# Antibody side chains at the surface of CutA

The antibody Fv examined here covered a patch of the divalent-cation tolerance protein CutA where strands, loops and helices present aromatic side chains, exposed backbone and scattered charges. All structures and binding outcomes were computational predictions, not measurements.

Target: MKNQKYVAVFITAPNGKEAKRIAENLVDRKLAACVNIVPRIESIYRWKGKIERSGELLLIAKTRSALTLRLIAGVKKLHSYTVPEIIMLPIVNGNKDYLDWIKESTSPIS

Starting Fv: VH: QVQLQESGPGLVKPSETLSLTCSISGVFHELLLFSWIRQSPGKGLEWIGYIKRDGITNYNPSLKSRLTISVDTSKNQFSLKITSVTAADTAVYYCASSFGPKRPILEYWGQGTPVTVSS VL: EIVLTQSPATLSVSPGGRASLSCRASQSIGDFLSWYQQKPGQAPRLVIYGASKRATDISPRFSGSRSGTDFNLTISRMQSGDFAVYFCQQLYDLYLTFGQGTKLEIK

Here is the predicted structure of the unmutated complex.
Amino acid sequence: MKNQKYVAVFITAPNGKEAKRIAENLVDRKLAACVNIVPRIESIYRWKGKIERSGELLLIAKTRSALTLRLIAGVKKLHSYTVPEIIMLPIVNGNKDYLDWIKESTSPIS
Amino acid sequence: QVQLQESGPGLVKPSETLSLTCSISGVFHELLLFSWIRQSPGKGLEWIGYIKRDGITNYNPSLKSRLTISVDTSKNQFSLKITSVTAADTAVYYCASSFGPKRPILEYWGQGTPVTVSS
Amino acid sequence: EIVLTQSPATLSVSPGGRASLSCRASQSIGDFLSWYQQKPGQAPRLVIYGASKRATDISPRFSGSRSGTDFNLTISRMQSGDFAVYFCQQLYDLYLTFGQGTKLEIK
């Protein structure tokens, strides 16, 4: 459990154009095998002493743990937020064929 | 309480480099975004660019090839350099900042410093 | 590039009156629009963010709204300090842009 090979990465984005740009970049650069885009979430948070609400999108990227620092750096360059939300959850188990596909999809072919 | 103050030469010769500094007093280490904006007579406001606290920059595409924005956390300052200036760069220059983590809202502004590009 | 078109260029309003300033975006930008006030010889000051949220210490006489790509700033019971130039700014794209301004002057 401590040394997980794969992670799910949660990224919030302000709009669909930016969400798609980030997702396509991560897949194209093989920094993620797949990125799911949840098209609407409501974010509720405290800001300047008040409860604020905003509509956002949630990206769920699946990748190898070894790529997380490169993934974070890549997302930050494309993200319009001053401090982007980029957090990771370990994948503790899963369908073996799918996990193998994550590895193959994030590995250099040559 | 955050106060921003621009400083630098008010006159710059054509083809030379415009260099400005923004000094910040108050809670500098809580600020996350450091921006430059300019205003020329009759042109309104033009966003030049910003630097985030982690060093990531974003520049106006029309100026990008001539810009450098940097932050010096040890001096509570950030700076603007524009190379190869022309008369079109004559403007009042403002620095601005914010501490919100999301969109780059321009919450705190300096007083502005006029810069003239002239022989 | 997202273009913000403000109208009118100049608006004359009597003290105590009500002003409505328009900003139209060239594409959908959601609520990612701010309004700034600039008095002569001063830096711009944030008035509205998120299309409708008042900045710190801004009078409730100021309100912002959105309908599609059309944004409005409304100022009720105009006071002498409210006569200024007002700019909208979009925060939707990576590259920020301002509208050209609306001058609000005494009728």
């Amino acid at each position: 459990m401590k040394n997980q090979k794969y992670v799910a990465v949660f990224i919030t984005a302000p709009n669909g154009k930016e969400a798609k740009r980030i997702a396509e970049n991560l897949v194209d650069r093989k920094l993620a095998a797949c990125v799911n885009i949840v098209p609407r979430i409501e974010s509720i948070y405290r800001w300047k002493g008040k409860i604020e609400r905003s509509g956002e999108l949630l990206l769920i990227a699946k990748t190898r743990s070894a790529l997380t620092l490169r993934l974070i750096a890549g997302v930050k360059k494309l993200h319009s937020y001053t401090v982007p939300e980029i957090i990771m959850l370990p994948i503790v188990n899963g369908n073996k064929d799918y996990l193998d596909w994550i590895k193959e999809s994030t590995s250099p072919i040559s | 309480q955050v106060q921003l103050q621009e400083s630098g030469p008010g006159l710059v010769k054509p083809s030379e480099t415009l260099s400005l500094t923004c000094s910040i007093s108050g809670v500098f280490h809580e600020l996350l975004l450091f921006s430059w904006i300019r205003q020329s007579p009759g042109k309104g406001l033009e966003w030049i660019g910003y630097i985030k606290r982690d060093g990531i920059t974003n520049y106006n595409p029309s100026l990008k090839s001539r810009l450098t924005i940097s932050v010096d956390t040890s001096k509570n300052q950030f700076s603007l350099k524009i190379t190869s200036v022309t008369a079109a760069d004559t403007a009042v220059y403002y620095c601005a900042s914010s501490f919100g983590p999301k969109r780059p809202i321009l919450e705190y502004w300096g007083q502005g410093t006029p810069v003239t590009v002239s022989s | 590039e997202i273009v913000l078109t403000q109208s009118p260029a100049t608006l004359s309003v009597s003290p105590g009156g009500r002003a409505s300033l328009s900003c139209r975006a060239s594409q959908s930008i959601g609520d990612f629009l701010s309004w700034y006030q600039q008095k002569p010889g001063q830096a711009p000051r944030l008035v509205i963010y998120g299309a409708s949220k008042r900045a710190t210490d801004i009078s409730p006489r100021f309100s912002g709204s959105r309908s599609g790509t059309d944004f409005n700033l409304t100022i009720s019971r105009m006071q002498s300090g409210d006569f200024a130039v007002y700019f909208c700014q979009q925060l939707y794209d990576l590259y920020l842009t301002f509208g050209q301004g609306t001058k609000l002057e005494i009728k």

H: and L: mark the binder's heavy and light chains; unprefixed residues belong to CutA. Numbering runs sequentially along each chain, following no antibody scheme. Each candidate was built on and compared with the reference, the best design up to that point.

## H:p.Phe99Leu and H:p.Lys102Arg

In CDR-H3, H:Phe99 lay against Trp47, while H:Lys102 packed on Tyr45 and Tyr81, paired with Glu56 and hydrogen-bonded to Thr82 through its backbone. Computed binding held steady. Leucine only grazed Trp47, and arginine reproduced lysine's contacts, suggesting that either long cation suited this site.

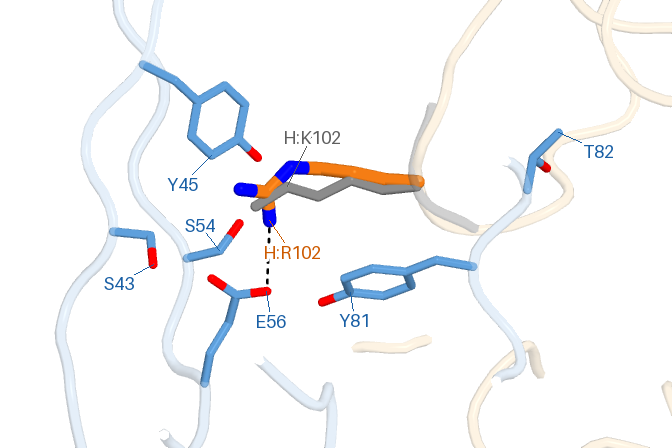
H:p.Lys102Arg is shown near Tyr45, Glu56, Tyr81 and Thr82, with the old side chain gray, the new orange and target residues blue. Only one of the repeated predictions is pictured each time, with dashes for its possible hydrogen bonds; only those that persist from model to model count as bonds in the text.

## L:p.Leu94Arg

L:Leu94 of CDR-L3 rested on Ser80. The candidate ranked level with the reference. Arginine packed against Arg21, where like charges may have offset a new backbone hydrogen bond from L:Tyr92 to Asn15.

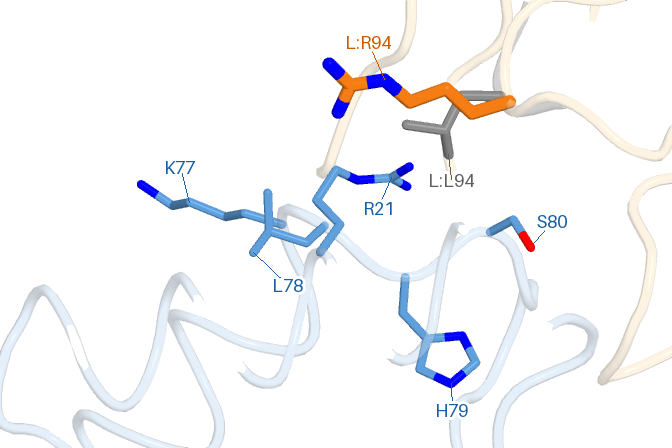
L:p.Leu94Arg is shown with Arg21 and Ser80.

## H:p.Leu32Gln, H:p.Lys52Met and H:p.Pro101Asn

H:Leu32 (CDR-H1) and H:Pro101 packed on Val83, the proline also forming backbone hydrogen bonds with Thr82 and Val83. H:Lys52 (CDR-H2) touched Thr82 and bonded to the backbone of His79 and Tyr81.

Computed binding fell sharply, and the model could not place the binder reliably. Methionine cannot donate lysine's hydrogen bonds, and polar amides would make poor partners for Val83, but these possible causes were not separated.

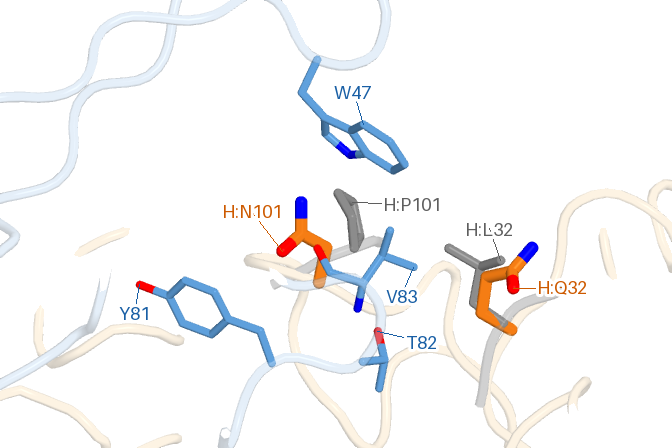
H:p.Pro101Asn and H:p.Leu32Gln are shown around Thr82 and Val83.

## H:p.Phe99Ser, H:p.Pro101Val and H:p.Glu107Asp

These CDR-H3 changes replaced the phenylalanine on Trp47, the proline on Val83 and a glutamate paired with Lys48. The modelled interaction grew stronger, and the candidate became the reference.

Serine only brushed Trp47 and Lys48, while valine and aspartate preserved their predecessors' contacts. New backbone hydrogen bonds joined H:Gly100 to Thr82 and L:Tyr92 to Asn15, and L:Tyr49 packed on Glu52. The loop may have settled more favorably, though no single change could be credited.

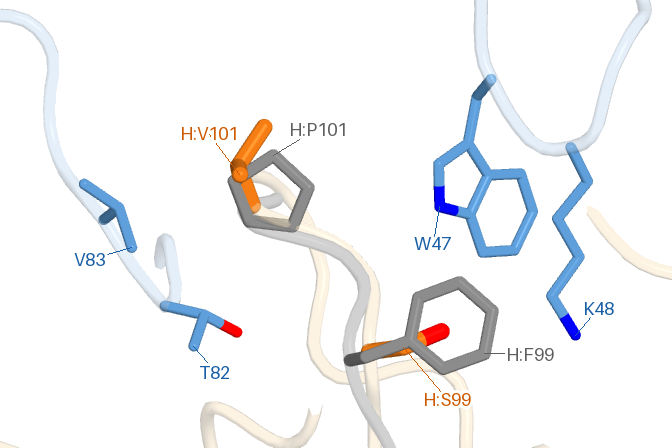
H:p.Pro101Val and H:p.Phe99Ser are shown with Trp47, Lys48, Thr82 and Val83.

## L:p.Leu94Tyr

The leucine on Ser80 was exchanged for an aromatic residue, with little effect on computed binding. Tyrosine kept that contact and bonded to the Lys77 backbone, while L:Phe32 left Pro14. The position appeared tolerant of very different side chains.

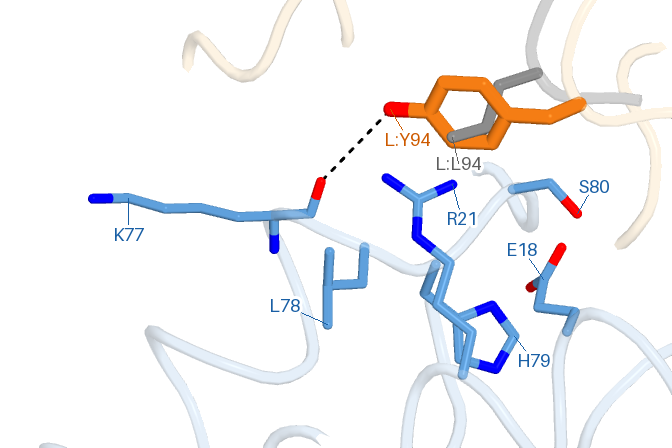
L:p.Leu94Tyr is shown beside Lys77 and Ser80.

## L:p.Tyr92Gln

L:Tyr92 packed on Asn15 and bonded to it through its backbone. The ranking barely moved. Glutamine hydrogen-bonded to Asn15 and L:Asp93 gained a salt bridge with Arg21, apparently an even exchange.

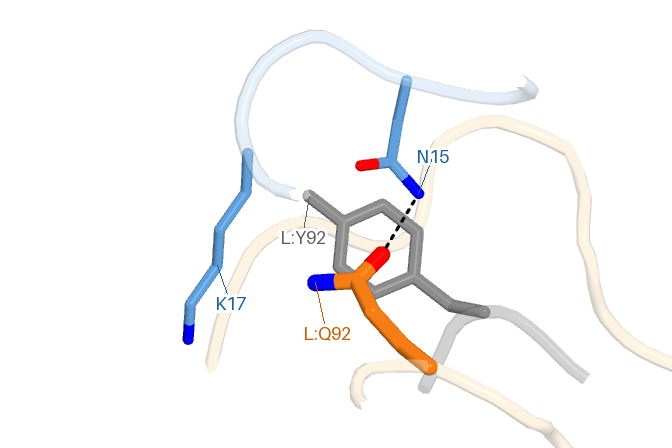
L:p.Tyr92Gln is shown with Asn15 and Lys17.

## H:p.Ser99Asp

H:Ser99 lay just within reach of Trp47 and Lys48. With aspartate there, the modelled interaction was about as strong as before. Lys48 gained a salt bridge to it and a hydrogen bond to H:Tyr108, but H:Leu32 and H:Gly100 lost contacts with Thr82, perhaps cancelling the benefit.

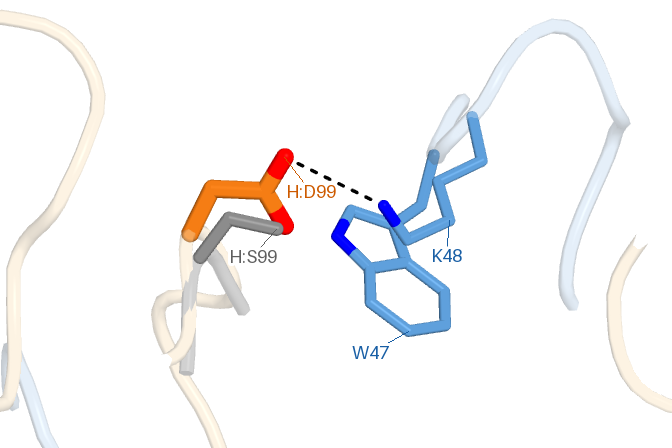
H:p.Ser99Asp is shown with Trp47 and Lys48.

## H:p.His29Ile, H:p.Leu32Tyr and H:p.Ile56Val

H:His29 had no stable partner, H:Leu32 touched Thr82 and Val83, and H:Ile56 in CDR-H2 leaned on Lys76. Computed binding was essentially unchanged. H:Ile29 remained free, tyrosine packed on Val83 alone and valine still reached Lys76, so most of the nonpolar packing survived.

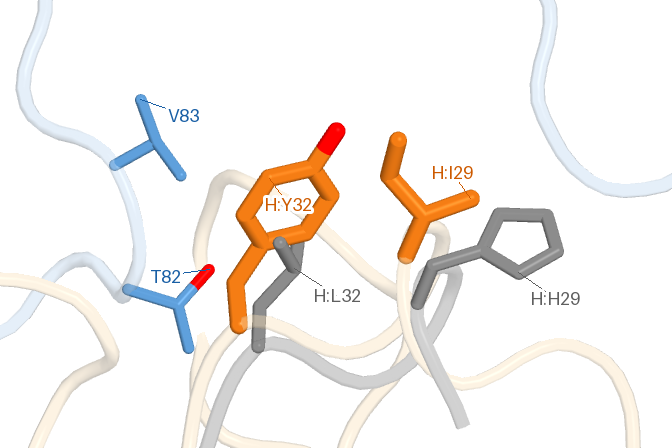
H:p.Leu32Tyr and H:p.His29Ile are shown with Thr82 and Val83.

## H:p.Tyr50Phe, H:p.Arg103Tyr and H:p.Asp107Asn

H:Tyr50 skimmed Ser80, H:Arg103 packed on Pro14 and Tyr81, and H:Asp107 paired with Lys48. This candidate ranked worse.

Neither phenylalanine nor asparagine held a target contact, and H:Tyr103 only grazed Tyr45, Ser54 and Thr82. H:Lys102 gained a hydrogen bond to Ser54 but lost one to Thr82, and L:Tyr49 left Trp47. Losing the charge opposite Lys48 was a plausible cause, although it was not tested alone.

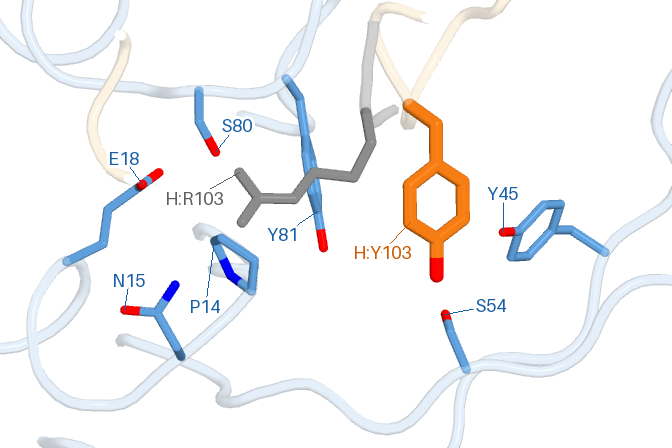
H:p.Arg103Tyr is shown among Pro14, Tyr45, Ser54 and Tyr81.

## H:p.Arg103Asn and L:p.Asp93Asn

Charge was removed from the arginine on Pro14 and Tyr81 and from an aspartate that lightly touched Lys17. Computed binding stayed about the same. H:Asn103 retained Tyr81 and L:Asn93 brushed Ser80, suggesting that neither charge was essential.

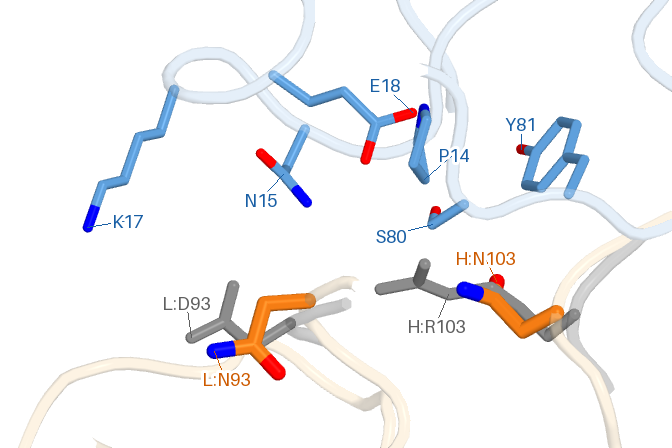
H:p.Arg103Asn and L:p.Asp93Asn are shown with Pro14, Lys17, Ser80 and Tyr81.

## H:p.Val101Ile

H:Val101 packed on Val83 and formed backbone bonds with Thr82 and Val83. The candidate ranked alongside the reference. Isoleucine made the same contacts, its extra carbon apparently adding nothing useful.

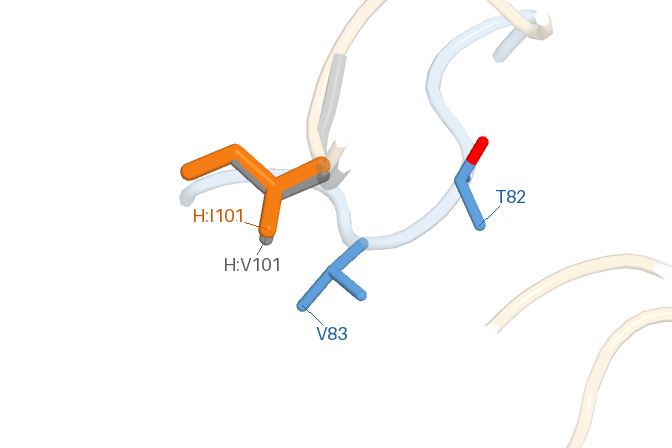
H:p.Val101Ile is shown against Thr82 and Val83.

## H:p.Gly100Ser

H:Gly100, lacking a side chain, offered only a backbone hydrogen bond to Thr82. Computed binding went up, and the change was carried into the reference.

Serine kept that bond and packed on Trp47, while Lys48 gained packing with H:Asp107 and a hydrogen bond to H:Tyr108. A small side chain probably filled space beside the indole ring and may have restrained the loop.

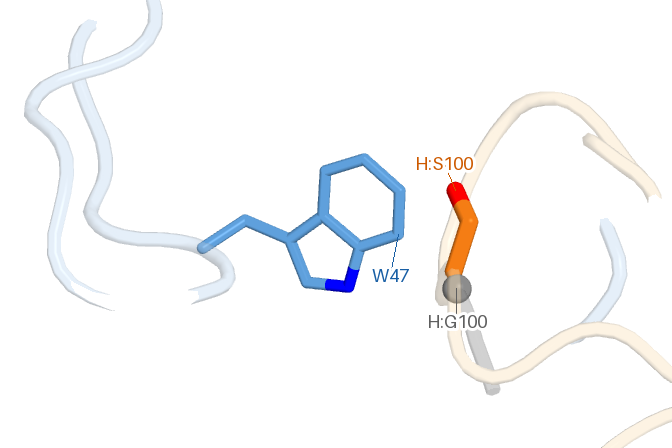
H:p.Gly100Ser is shown next to Trp47.

## H:p.Leu32Tyr and H:p.Arg103Glu

H:Leu32 now touched Val83, and H:Arg103 touched Tyr81. The modelled interaction became stronger, making this candidate the reference.

Tyrosine stayed on Val83, glutamate only skimmed Tyr81 and Thr82, and H:Val101 lost its backbone-to-backbone bond with Thr82. These contacts did not explain the gain. The tyrosine had appeared earlier in a neutral combination, but neither change was isolated.

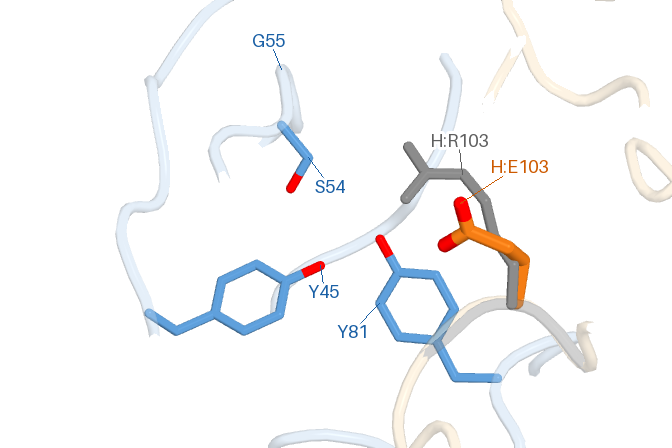
H:p.Arg103Glu is shown with Tyr45, Ser54 and Tyr81.

## L:p.Asp31Asn

L:Asp31 in CDR-L1 had no lasting target contact. Computed binding hardly shifted. Asparagine found no partner either, so the charge probably mattered little.

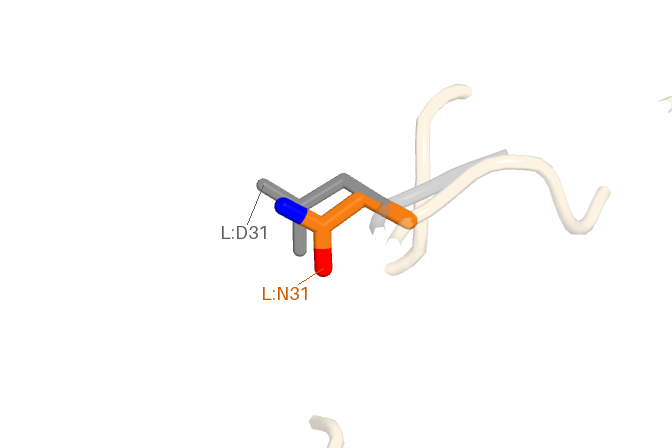
L:p.Asp31Asn is shown, with no target residue near enough to draw.

## L:p.Tyr95Glu

L:Tyr95 in CDR-L3 likewise made no steady contact with CutA. The candidate ranked much like the reference. Glutamate also remained unengaged, consistent with a position outside the interface.

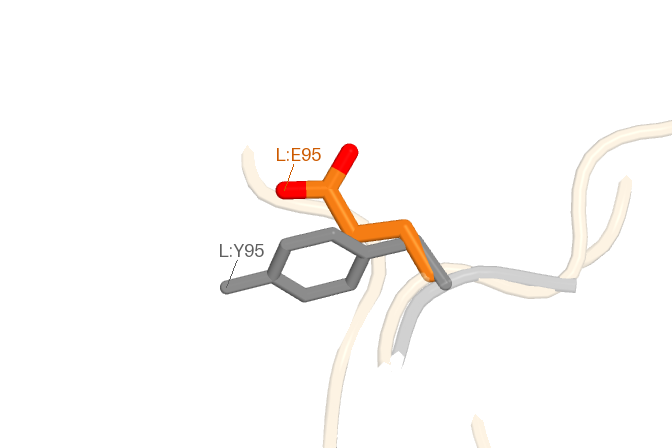
L:p.Tyr95Glu is shown, with no target residue in drawing range.

## L:p.Tyr49Trp and L:p.Lys53Val

Framework residue L:Tyr49 packed on Trp47 and Glu52 and hydrogen-bonded to the latter. L:Lys53 in CDR-L2 formed a salt bridge with Glu52 and bonded to the Arg53 backbone. The modelled interaction weakened.

Tryptophan preserved the packing without the hydrogen bond, and valine scarcely reached Glu52. Depriving that carboxylate of both polar partners was the likely cost, though each change's share was unknown.

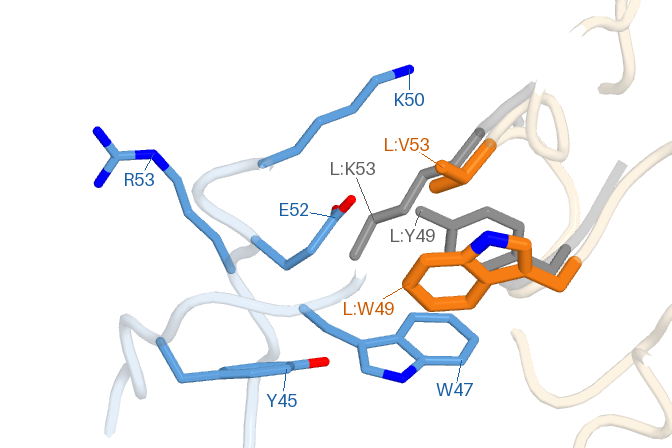
L:p.Tyr49Trp and L:p.Lys53Val are shown with Trp47, Glu52 and Arg53.

## The resulting design

The best design carried H:p.Leu32Tyr, H:p.Phe99Ser, H:p.Gly100Ser, H:p.Pro101Val, H:p.Arg103Glu and H:p.Glu107Asp, with the light chain unchanged. It ranked far better than the start, and its predicted interface was moderately confident.

Final Fv: VH: QVQLQESGPGLVKPSETLSLTCSISGVFHELYLFSWIRQSPGKGLEWIGYIKRDGITNYNPSLKSRLTISVDTSKNQFSLKITSVTAADTAVYYCASSSSVKEPILDYWGQGTPVTVSS VL: EIVLTQSPATLSVSPGGRASLSCRASQSIGDFLSWYQQKPGQAPRLVIYGASKRATDISPRFSGSRSGTDFNLTISRMQSGDFAVYFCQQLYDLYLTFGQGTKLEIK

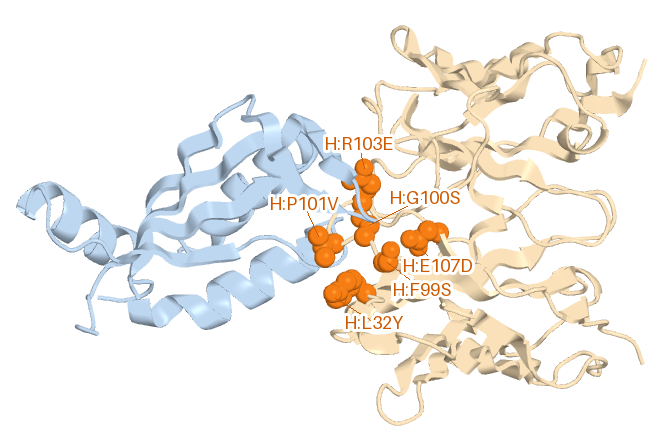
The final complex is shown with CutA pale blue, the binder pale orange and side chains differing from the start as orange spheres.

## What the predictions favored

The predictions favored a CDR-H3 bonded to the backbone of the Thr82–Val83 loop, with valine or isoleucine at H:101 and leucine or tyrosine at H:32 covering Val83. Small residues suited the space beside Trp47: serine at H:100 raised computed binding on its own, and H:Ser99 hydrogen-bonded to Trp47 in the final model.

Around this core, the preferred designs kept complementary polar partners: lysine or arginine at H:102 for Glu56, an acid at H:107 for Lys48, and L:Tyr49 with L:Lys53 for Glu52. H:Lys52 bonded to the His79 and Tyr81 backbone, while H:Asp54, never varied, paired with Lys76. H:103 needed no positive charge, and changes at L:31 and L:92–95 brought no predicted gain.

The combinations to avoid were those that stripped the polar partners from Lys48 or Glu52 and, above all, the one that removed H:Lys52 while placing polar amides at the positions facing Val83.